Engineer: The target is a NucA/NucB deoxyribonuclease domain-containing protein from Bacteroides fragilis.

Target sequence: MDVLGLKGCYLKEAEEGQSYKFVLQISKSEYPETTRHIQNAIKKGHPDVVTISRKGATDRRKEAIANTKTKKGRDRDEWPMAMFKEGGSGADIEYILPSDNRGAGSSIRAALSGCNDGDTIKIEIIK

Starting minibinder: VSEELEKEMKKYIEKMSDDEQNIGLALIDEIYVKDPELAKALKSPDSMKEYALKKYKEYKKNPEKYSEEERQFIAALQFMYLDMKKKQ

In silico complex, binder last:
């Protein structure tokens, strides 16, 4: 396990034989609204294994939020995130607390900073 | 030495709308692919500090030359540095 000093997100190499290369652990206690959104989205049929695709992220964000209005004091959170190939049009959108959303977004990007486009990531919600 | 500059960076972020900050984070993903220095910067608070301050200083020299998206990227760098520092 490699921890880069950012609390709440931990990247691990996947066990041998898995279809994904890494596991990203996201703390529910640190990011309760982000993790609840992800769990709700997965229950609806959105993926819990995602593929890094930083190229195209801005276009996917625009597509994902195109039909959801801004709401004062809230962020429009996306699952899957726009940095993943599976994000964009059709992503699940929830209004969540800005500090939760942006803190999680920052920690996830830092945790994945050594990963390349095409790397497959299993999302795991931990305590 | 850079305490005053960090205060300026915090004020800069506070002036941005909520949507502008999230656009900036998506821009980090795009620029990550194009700029090896950003990829390296994300690995530690110290490297992020250097990168974020460098970009902010460049912005300050000619702020009128920066597009809305470029300003949003600058803000996202500031946010990530301050967030990394806080979480250490």
């Amino acid at each position: 396990m490699d921890v880069l000093g950012l609390k709440g997100c931990y990247l691990k190499e996947a066990e041998e034989g898995q279809s994904y290369k890494f596991v990203l652990q996201i703390s529910k206690s640190e990011y309760p609204e982000t993790t609840r959104h992800i769990q709700n989205a997965i229950k609806k049929g959105h993926p819990d294994v995602v593929t890094i695709s930083r190229k195209g992220a801005t276009d996917r964000r625009k597509e994902a939020i195109a039909n959801t209005k801004t709401k004062k004091g809230r962020d429009r959170d996306e699952w899957p995130m726009a940095m993943f190939k599976e994000g964009g049009s059709g992503a699940d959108i929830e209004y969540i607390l800005p500090s939760d959303n942006r803190g999680a977004g920052s920690s996830i990007r830092a945790a994945l900073s050594g990963c390349n486009d095409g790397d497959t990531i299993k999302i795991e919600i931990i305590k | 030495v850079s305490e005053e500059l960090e205060k300026e960076m915090k004020k800069y972020i506070e002036k941005m709308s909520d949507d502008e900050q999230n656009i900036g984070l998506a821009l980090i993903d795009e620029i990550y692919v194009k700029d090896p220095e950003l990829a390296k910067a994300l690995k530690s608070p110290d490297s992020m500090k250097e990168y974020a301050l460098k970009k902010y200083k460049e912005y300050k020299k000619n702020p009128e030359k920066y597009s809305e998206e470029e300003r949003q990227f600058i803000a996202a760098l500031q946010f990530m540095y301050l967030d990394m520092k806080k979480k250490q």

Analyst: Every structure and every change in binding here is a prediction, not a measurement.

Engineer: The first mutant is L25M. In the binder's second helix, L25 makes a backbone hydrogen bond with target R109. Is methionine likely to make the binder stickier?

Analyst: Yes, likely stickier, and this mutant becomes the template for further substitutions. M25 lies against target S106 and R109, although binder N22 loses its hydrogen bond to target N101. The longer, flexible side chain probably fits this surface better than branched leucine.

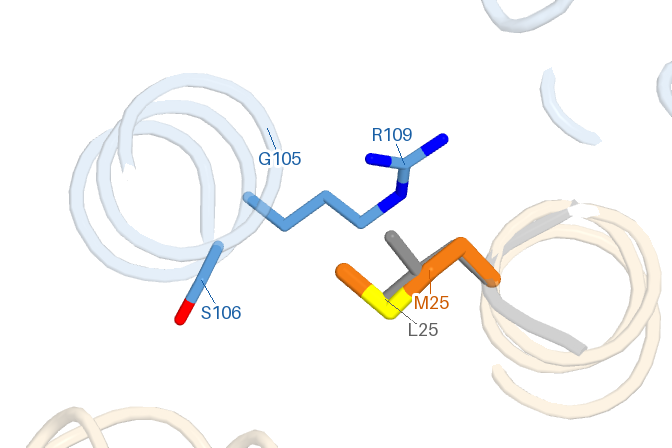
L25M beside target G105, S106 and R109, with the old side chain gray, the new one orange and target residues blue. Each close-up shows one of several predicted models, with close polar atoms joined by dashes; the text goes by what most predictions agree on, which may be fewer bonds.

Engineer: Next is I23V+E30D+Y32W+D83S. In helix 2, I23 grazes target R61, E30 hydrogen-bonds to target G56, A57 and T58, and Y32 rests on target R54 and S113, bonding to the latter's backbone. D83, in helix 5, bonds to target S106. Is predicted binding weaker or stronger?

Analyst: Much weaker, so the template stays. V23 and D30 behave like their predecessors, but W32 loses the backbone bond and S83 hardly reaches the target. Binder K87 also loses bonds to target Y31 and G103. Those polar losses may matter, but no one substitution can be blamed.

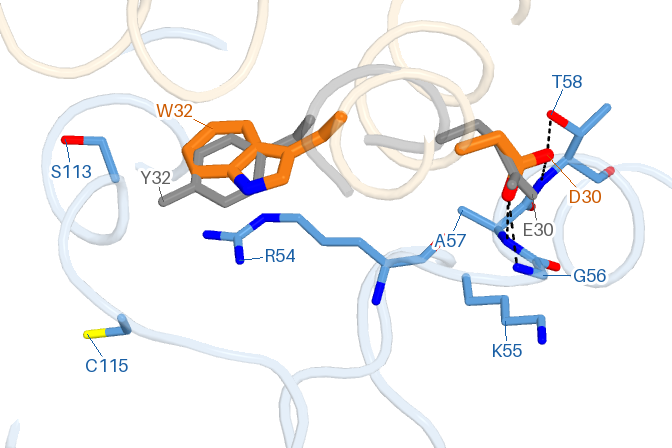
E30D and Y32W with target R54 to T58, S113 and C115.

Engineer: In helix 3, binder L42 only brushes target A110 and S113. Does L42Q improve or worsen modelled binding?

Analyst: It worsens it greatly. Q42 gains packing and a backbone hydrogen bond with target S113, yet binder M25, D83 and K87 each lose some packing. Leucine may support the arrangement of the binder's helices in a way polar glutamine cannot.

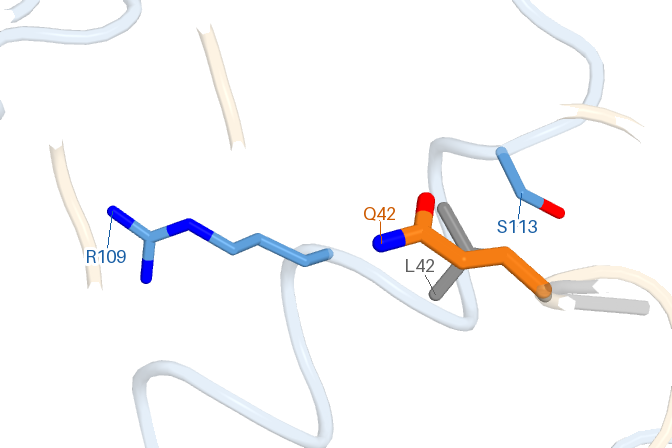
L42Q near target R109 and S113.

Engineer: Take D19Q+A26V+D29E+M80K. In helix 2, D19 forms salt bridges with target R61 and R76, A26 sits against target T58, and D29 pairs with target R109 while touching target R54, A57 and M83. M80, in helix 5, rests on target S106. Is this predicted to be favourable?

Analyst: No, strongly unfavourable. The mutant has no reliable bound position, so its contacts cannot be read. Removing an acid and adding a lysine opposite an arginine-rich surface could contribute, as could crowding, but the effects are not separable.

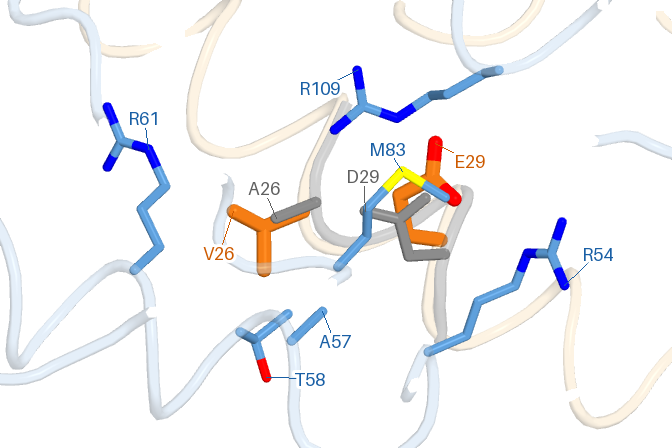
D29E and A26V laid onto the template's pose, with target R54, A57, T58, R61, M83 and R109.

Engineer: Binder Y66 sits in a loop, with no lasting target contact. Does Y66F show enhanced predicted affinity over the template?

Analyst: Yes, enhanced, and it is the new template. F66 stays off the target too, while binder F79 gains contact with target S106. Any benefit from dropping the hydroxyl is presumably indirect; the contacts do not really explain it.

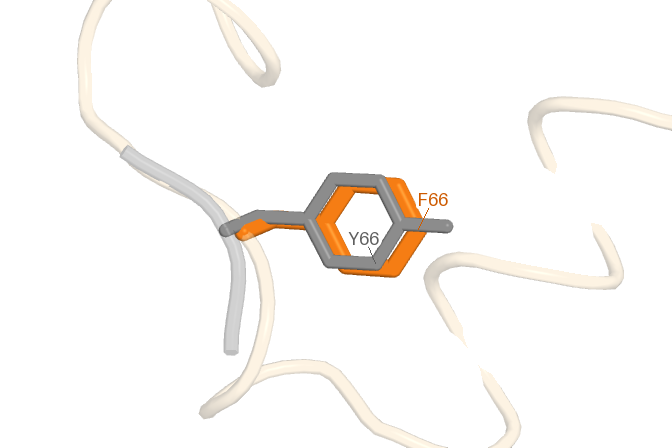
Y66F, with no target residue close enough to draw.

Engineer: Binder P45, in helix 4, has no consistent contact with the target. Is P45I likely to make the binder stickier?

Analyst: No, likely far less sticky, and the template stands. I45 makes no consistent contact either, but binder Q21 loses its bond to target R102, and binder M25 and K87 lose some packing. Replacing rigid proline may shift the helices in this particular sequence, though the cause is unclear.

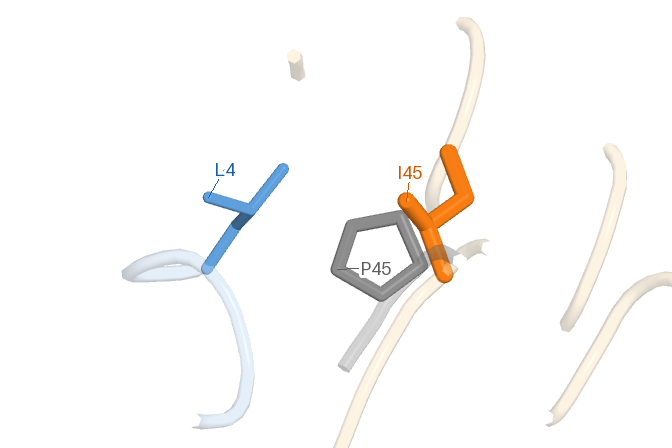
P45I near target L4.

Engineer: Binder I31 is in helix 2 but does not regularly touch the target. Is I31E expected to bind more weakly or more strongly?

Analyst: More weakly. E31 also stays clear of the target. The helix gains packing on target R61 and A57, but binder D18 and Q21 lose their bonds to target R102. A charge in place of a hydrophobic side chain may disturb how the helix is seated.

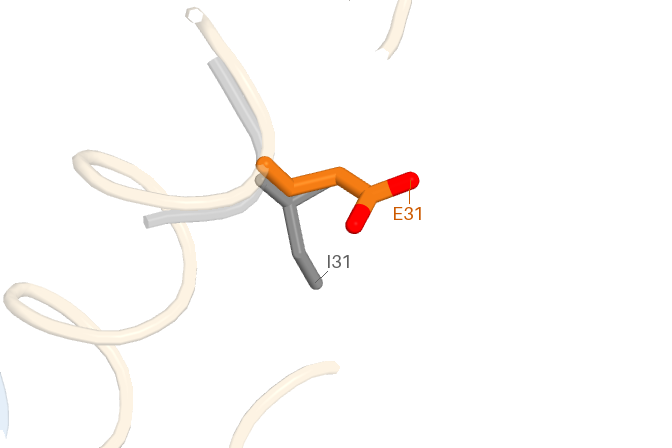
I31E, with no target residue near enough to show.

Engineer: In helix 5, binder F79 lies against target R102 and S106. Does F79Y improve or worsen the predicted interaction?

Analyst: It worsens it, so phenylalanine stays. Y79 still touches target R102, but both it and binder M25 lose their packing on target S106. In this template, the added hydroxyl seems to cost some fit without finding a partner.

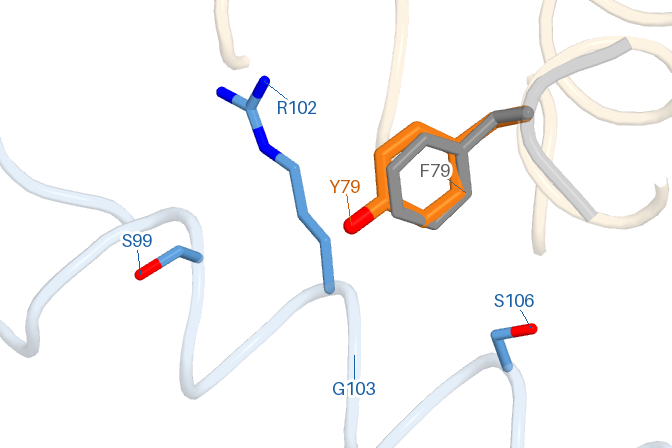
F79Y with target S99, R102, G103 and S106.

Engineer: D19K+Q21E+N22Y+L27Y is all in helix 2. D19 pairs with target R61 and R76, Q21 hydrogen-bonds to target R102, N22 bonds to target D75, and L27 touches target T58. Is the combination favourable for computed binding?

Analyst: No, unfavourable. Y27 still meets target T58, but K19 and E21 have no lasting contacts and Y22 only skims target R61. Binder D18 lets go of target R102, while binder E20 reaches target T70 and R76. Lysine facing arginines is a plausible culprit, though not an isolated one.

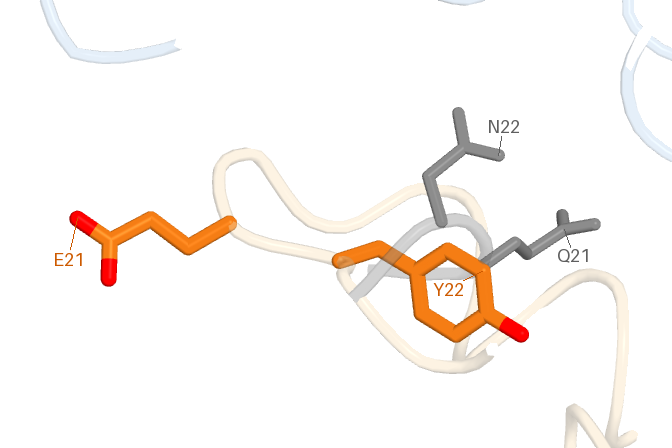
N22Y and Q21E, with the old binder laid onto the new pose and no target residue close enough to draw.

Engineer: Near the end of helix 5, binder K87 rests on target L6 and K7 and hydrogen-bonds to target Y31, S107 and the G103 backbone. Does K87S show enhanced predicted affinity?

Analyst: No, greatly diminished. S87 retains only a glancing contact with target K7. Serine is probably too short to supply either the packing or the hydrogen bonds.

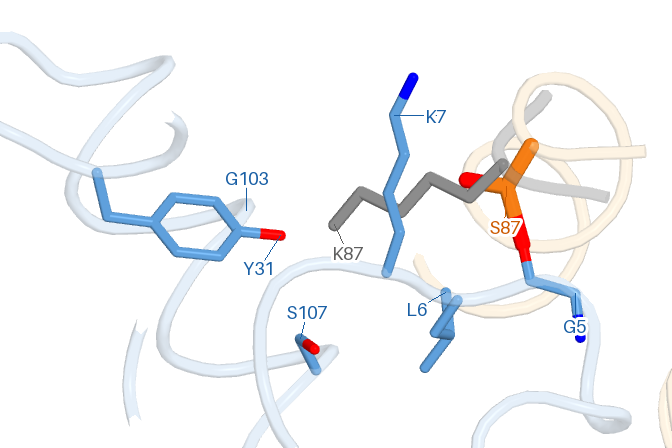
K87S with target G5, L6, K7, Y31, G103 and S107.

Engineer: Binder K11, in helix 1, makes no stable target contact. Is K11E likely to make the binder stickier?

Analyst: No, likely unchanged, and the template keeps lysine. E11 does not engage the target either, so the charge reversal is probably too remote to matter.

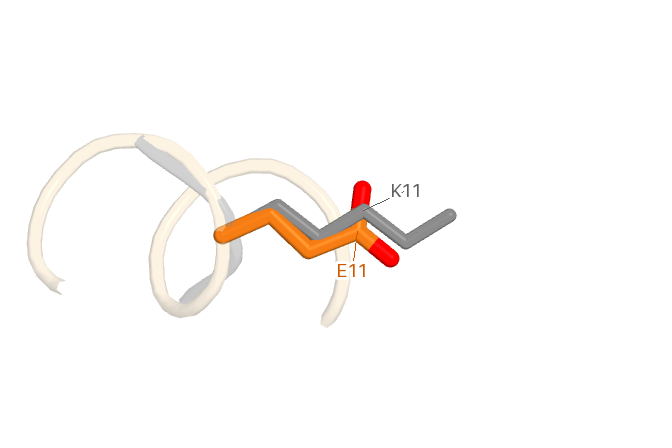
K11E, with no target residue within drawing distance.

Engineer: D19A changes only the binder aspartate that bridges to target R61 and R76. Weaker or stronger in the prediction?

Analyst: Much weaker. A19 scarcely meets target R76, and both salt bridges vanish. Binder D18 switches to target R76, abandoning target R102, and binder Q21 loses its bond there too. The neighbouring acid apparently cannot cover both sites, which fits the other mutants lacking D19.

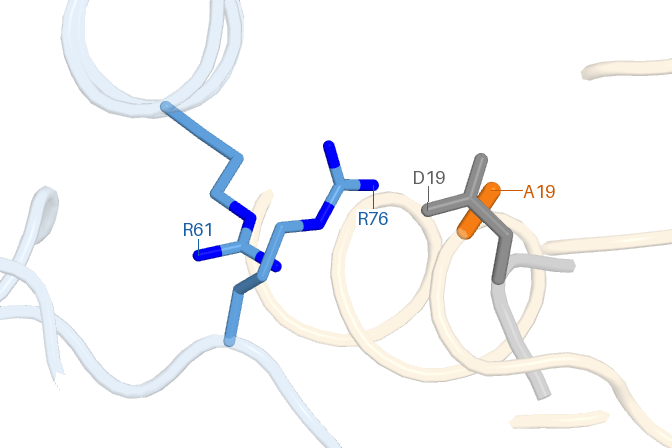
D19A opposite target R61 and R76.

Engineer: Now K11E+P45I+Q72M+K87R. Binder K11, P45 and Q72, the last in helix 5, have no regular target contacts. K87 touches target L6 and K7 and bonds to target Y31, G103 and S107. Does this improve or worsen modelled binding?

Analyst: It improves it, and all four substitutions enter the template. R87 lies along target L6, K7 and S107, trading lysine's hydrogen bonds for bonds to the K7 backbone. I45 brushes target L6, while E11 and M72 stay off the target. Binder D29 and M80 gain packing on target R109, and binder Y32 moves its bond from target S113 to G114. Arginine is a tempting explanation, but is never tried alone. P45I is predicted to be very harmful by itself, so its effect seems to depend on context.

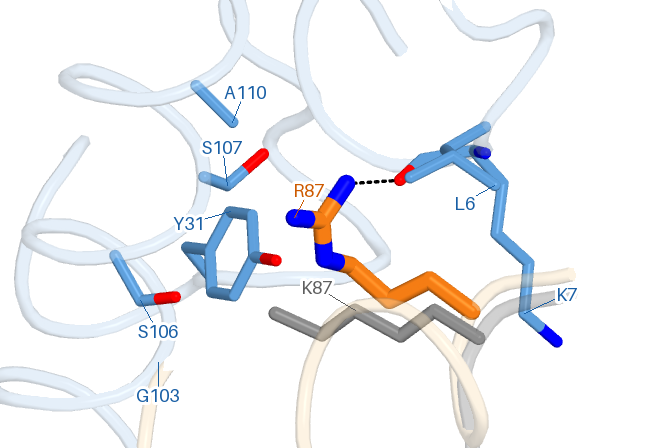
K87R with target L6, K7, Y31, G103, S106, S107 and A110.

Engineer: Binder A26 sits against target T58. Is A26S predicted to be a favourable change?

Analyst: Neutral, neither favourable nor harmful, so alanine stays. S26 keeps that contact and adds no hydrogen bond. Either small side chain seems to fit.

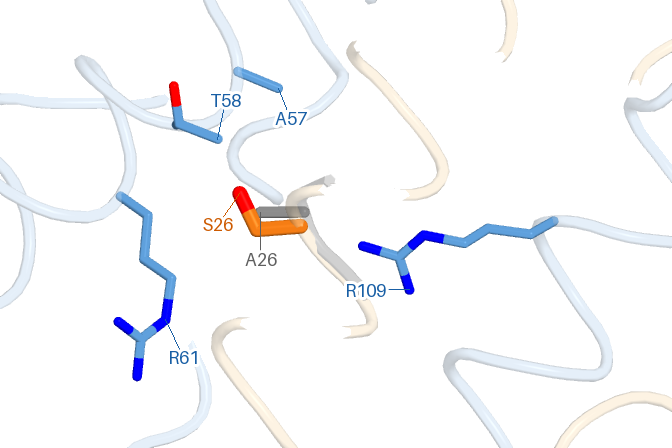
A26S with target A57, T58, R61 and R109.

Engineer: In helix 5, binder M84 packs against target L6. Does M84S show enhanced computed affinity over the template?

Analyst: No, sharply diminished. S84 hardly reaches target L6. Binder M80 loses contact with target R109, and binder D83 loses its bond to target S106. Binder I28 and I45 gain packing on target R109 and L4 respectively, but that apparently cannot replace methionine's hydrophobic contact.

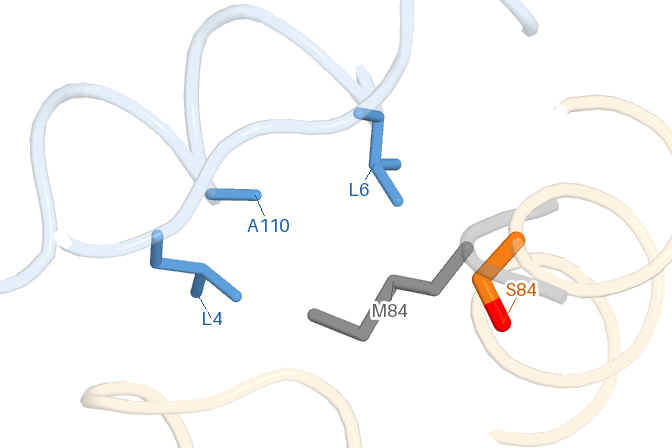
M84S near target L4, L6 and A110.

Engineer: Consider F79Y on the current template, where binder F79 still lies against target R102 and S106. Is it likely to make the binder stickier?

Analyst: No, likely unchanged, so the template stays. This time Y79 keeps both contacts and hydrogen-bonds to the backbone of target G103. That may explain why the earlier penalty disappears: the hydroxyl seems tolerated when it has a partner and the ring keeps its packing.

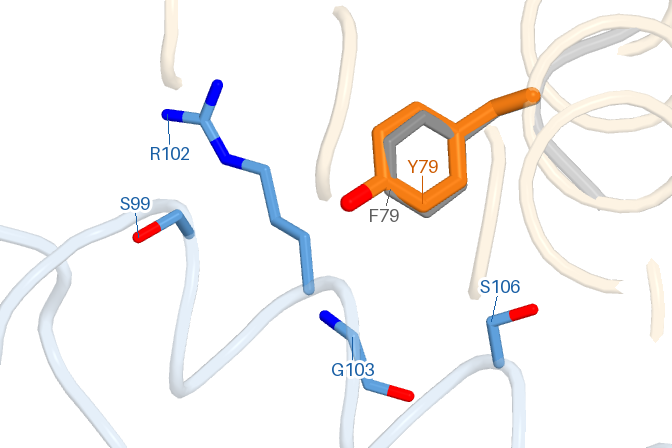
F79Y in the current template, with target S99, R102, G103 and S106.

Engineer: Which design is best overall?

Analyst: The one carrying K11E+L25M+P45I+Y66F+Q72M+K87R. It is predicted to bind far better than the starting binder, with a confidently modelled interface.

Final sequence: VSEELEKEMKEYIEKMSDDEQNIGMALIDEIYVKDPELAKALKSIDSMKEYALKKYKEYKKNPEKFSEEERMFIAALQFMYLDMKKRQ

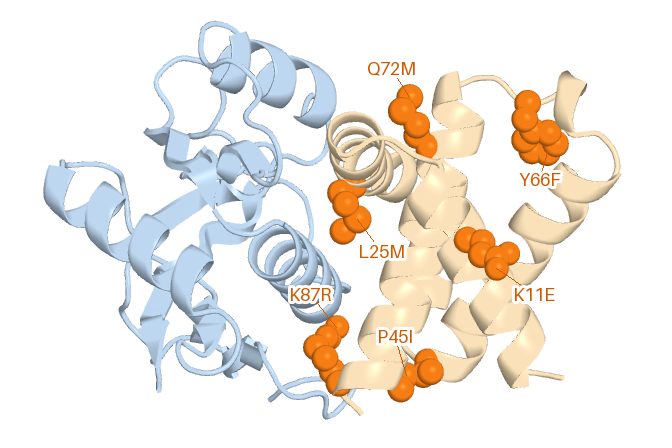
The whole final complex, with the target pale blue, the binder pale orange and side chains that differ from the start as orange spheres.

Engineer: What does this target want from a binder?

Analyst: The predictions favour acidic and polar groups on helix 2, facing the target's arginines. The clearest case is binder D19 between target R61 and R76. Binder D18 and Q21 meet target R102, D29 pairs with target R109, and E30 and Y32 bond to the target's backbone, though none of these is changed alone. Methionine is favoured over leucine at binder position 25, beside target R109, and a small residue suits position 26.

On helix 5, they favour an aromatic ring at binder position 79 against target R102 and S106, with phenylalanine the safer choice. Binder M80 and D83 also meet target S106. Position 84 appears to need a sizeable hydrophobic side chain against target L6, and position 87 a long basic one reaching target L6, K7 and S107.

They argue against removing the acid at binder position 19, shrinking 84 or 87 to serine, and making I31 charged or L42 polar. Residues with little target contact can still matter, as Y66F and P45I suggest, and a substitution's predicted effect can change with the rest of the sequence.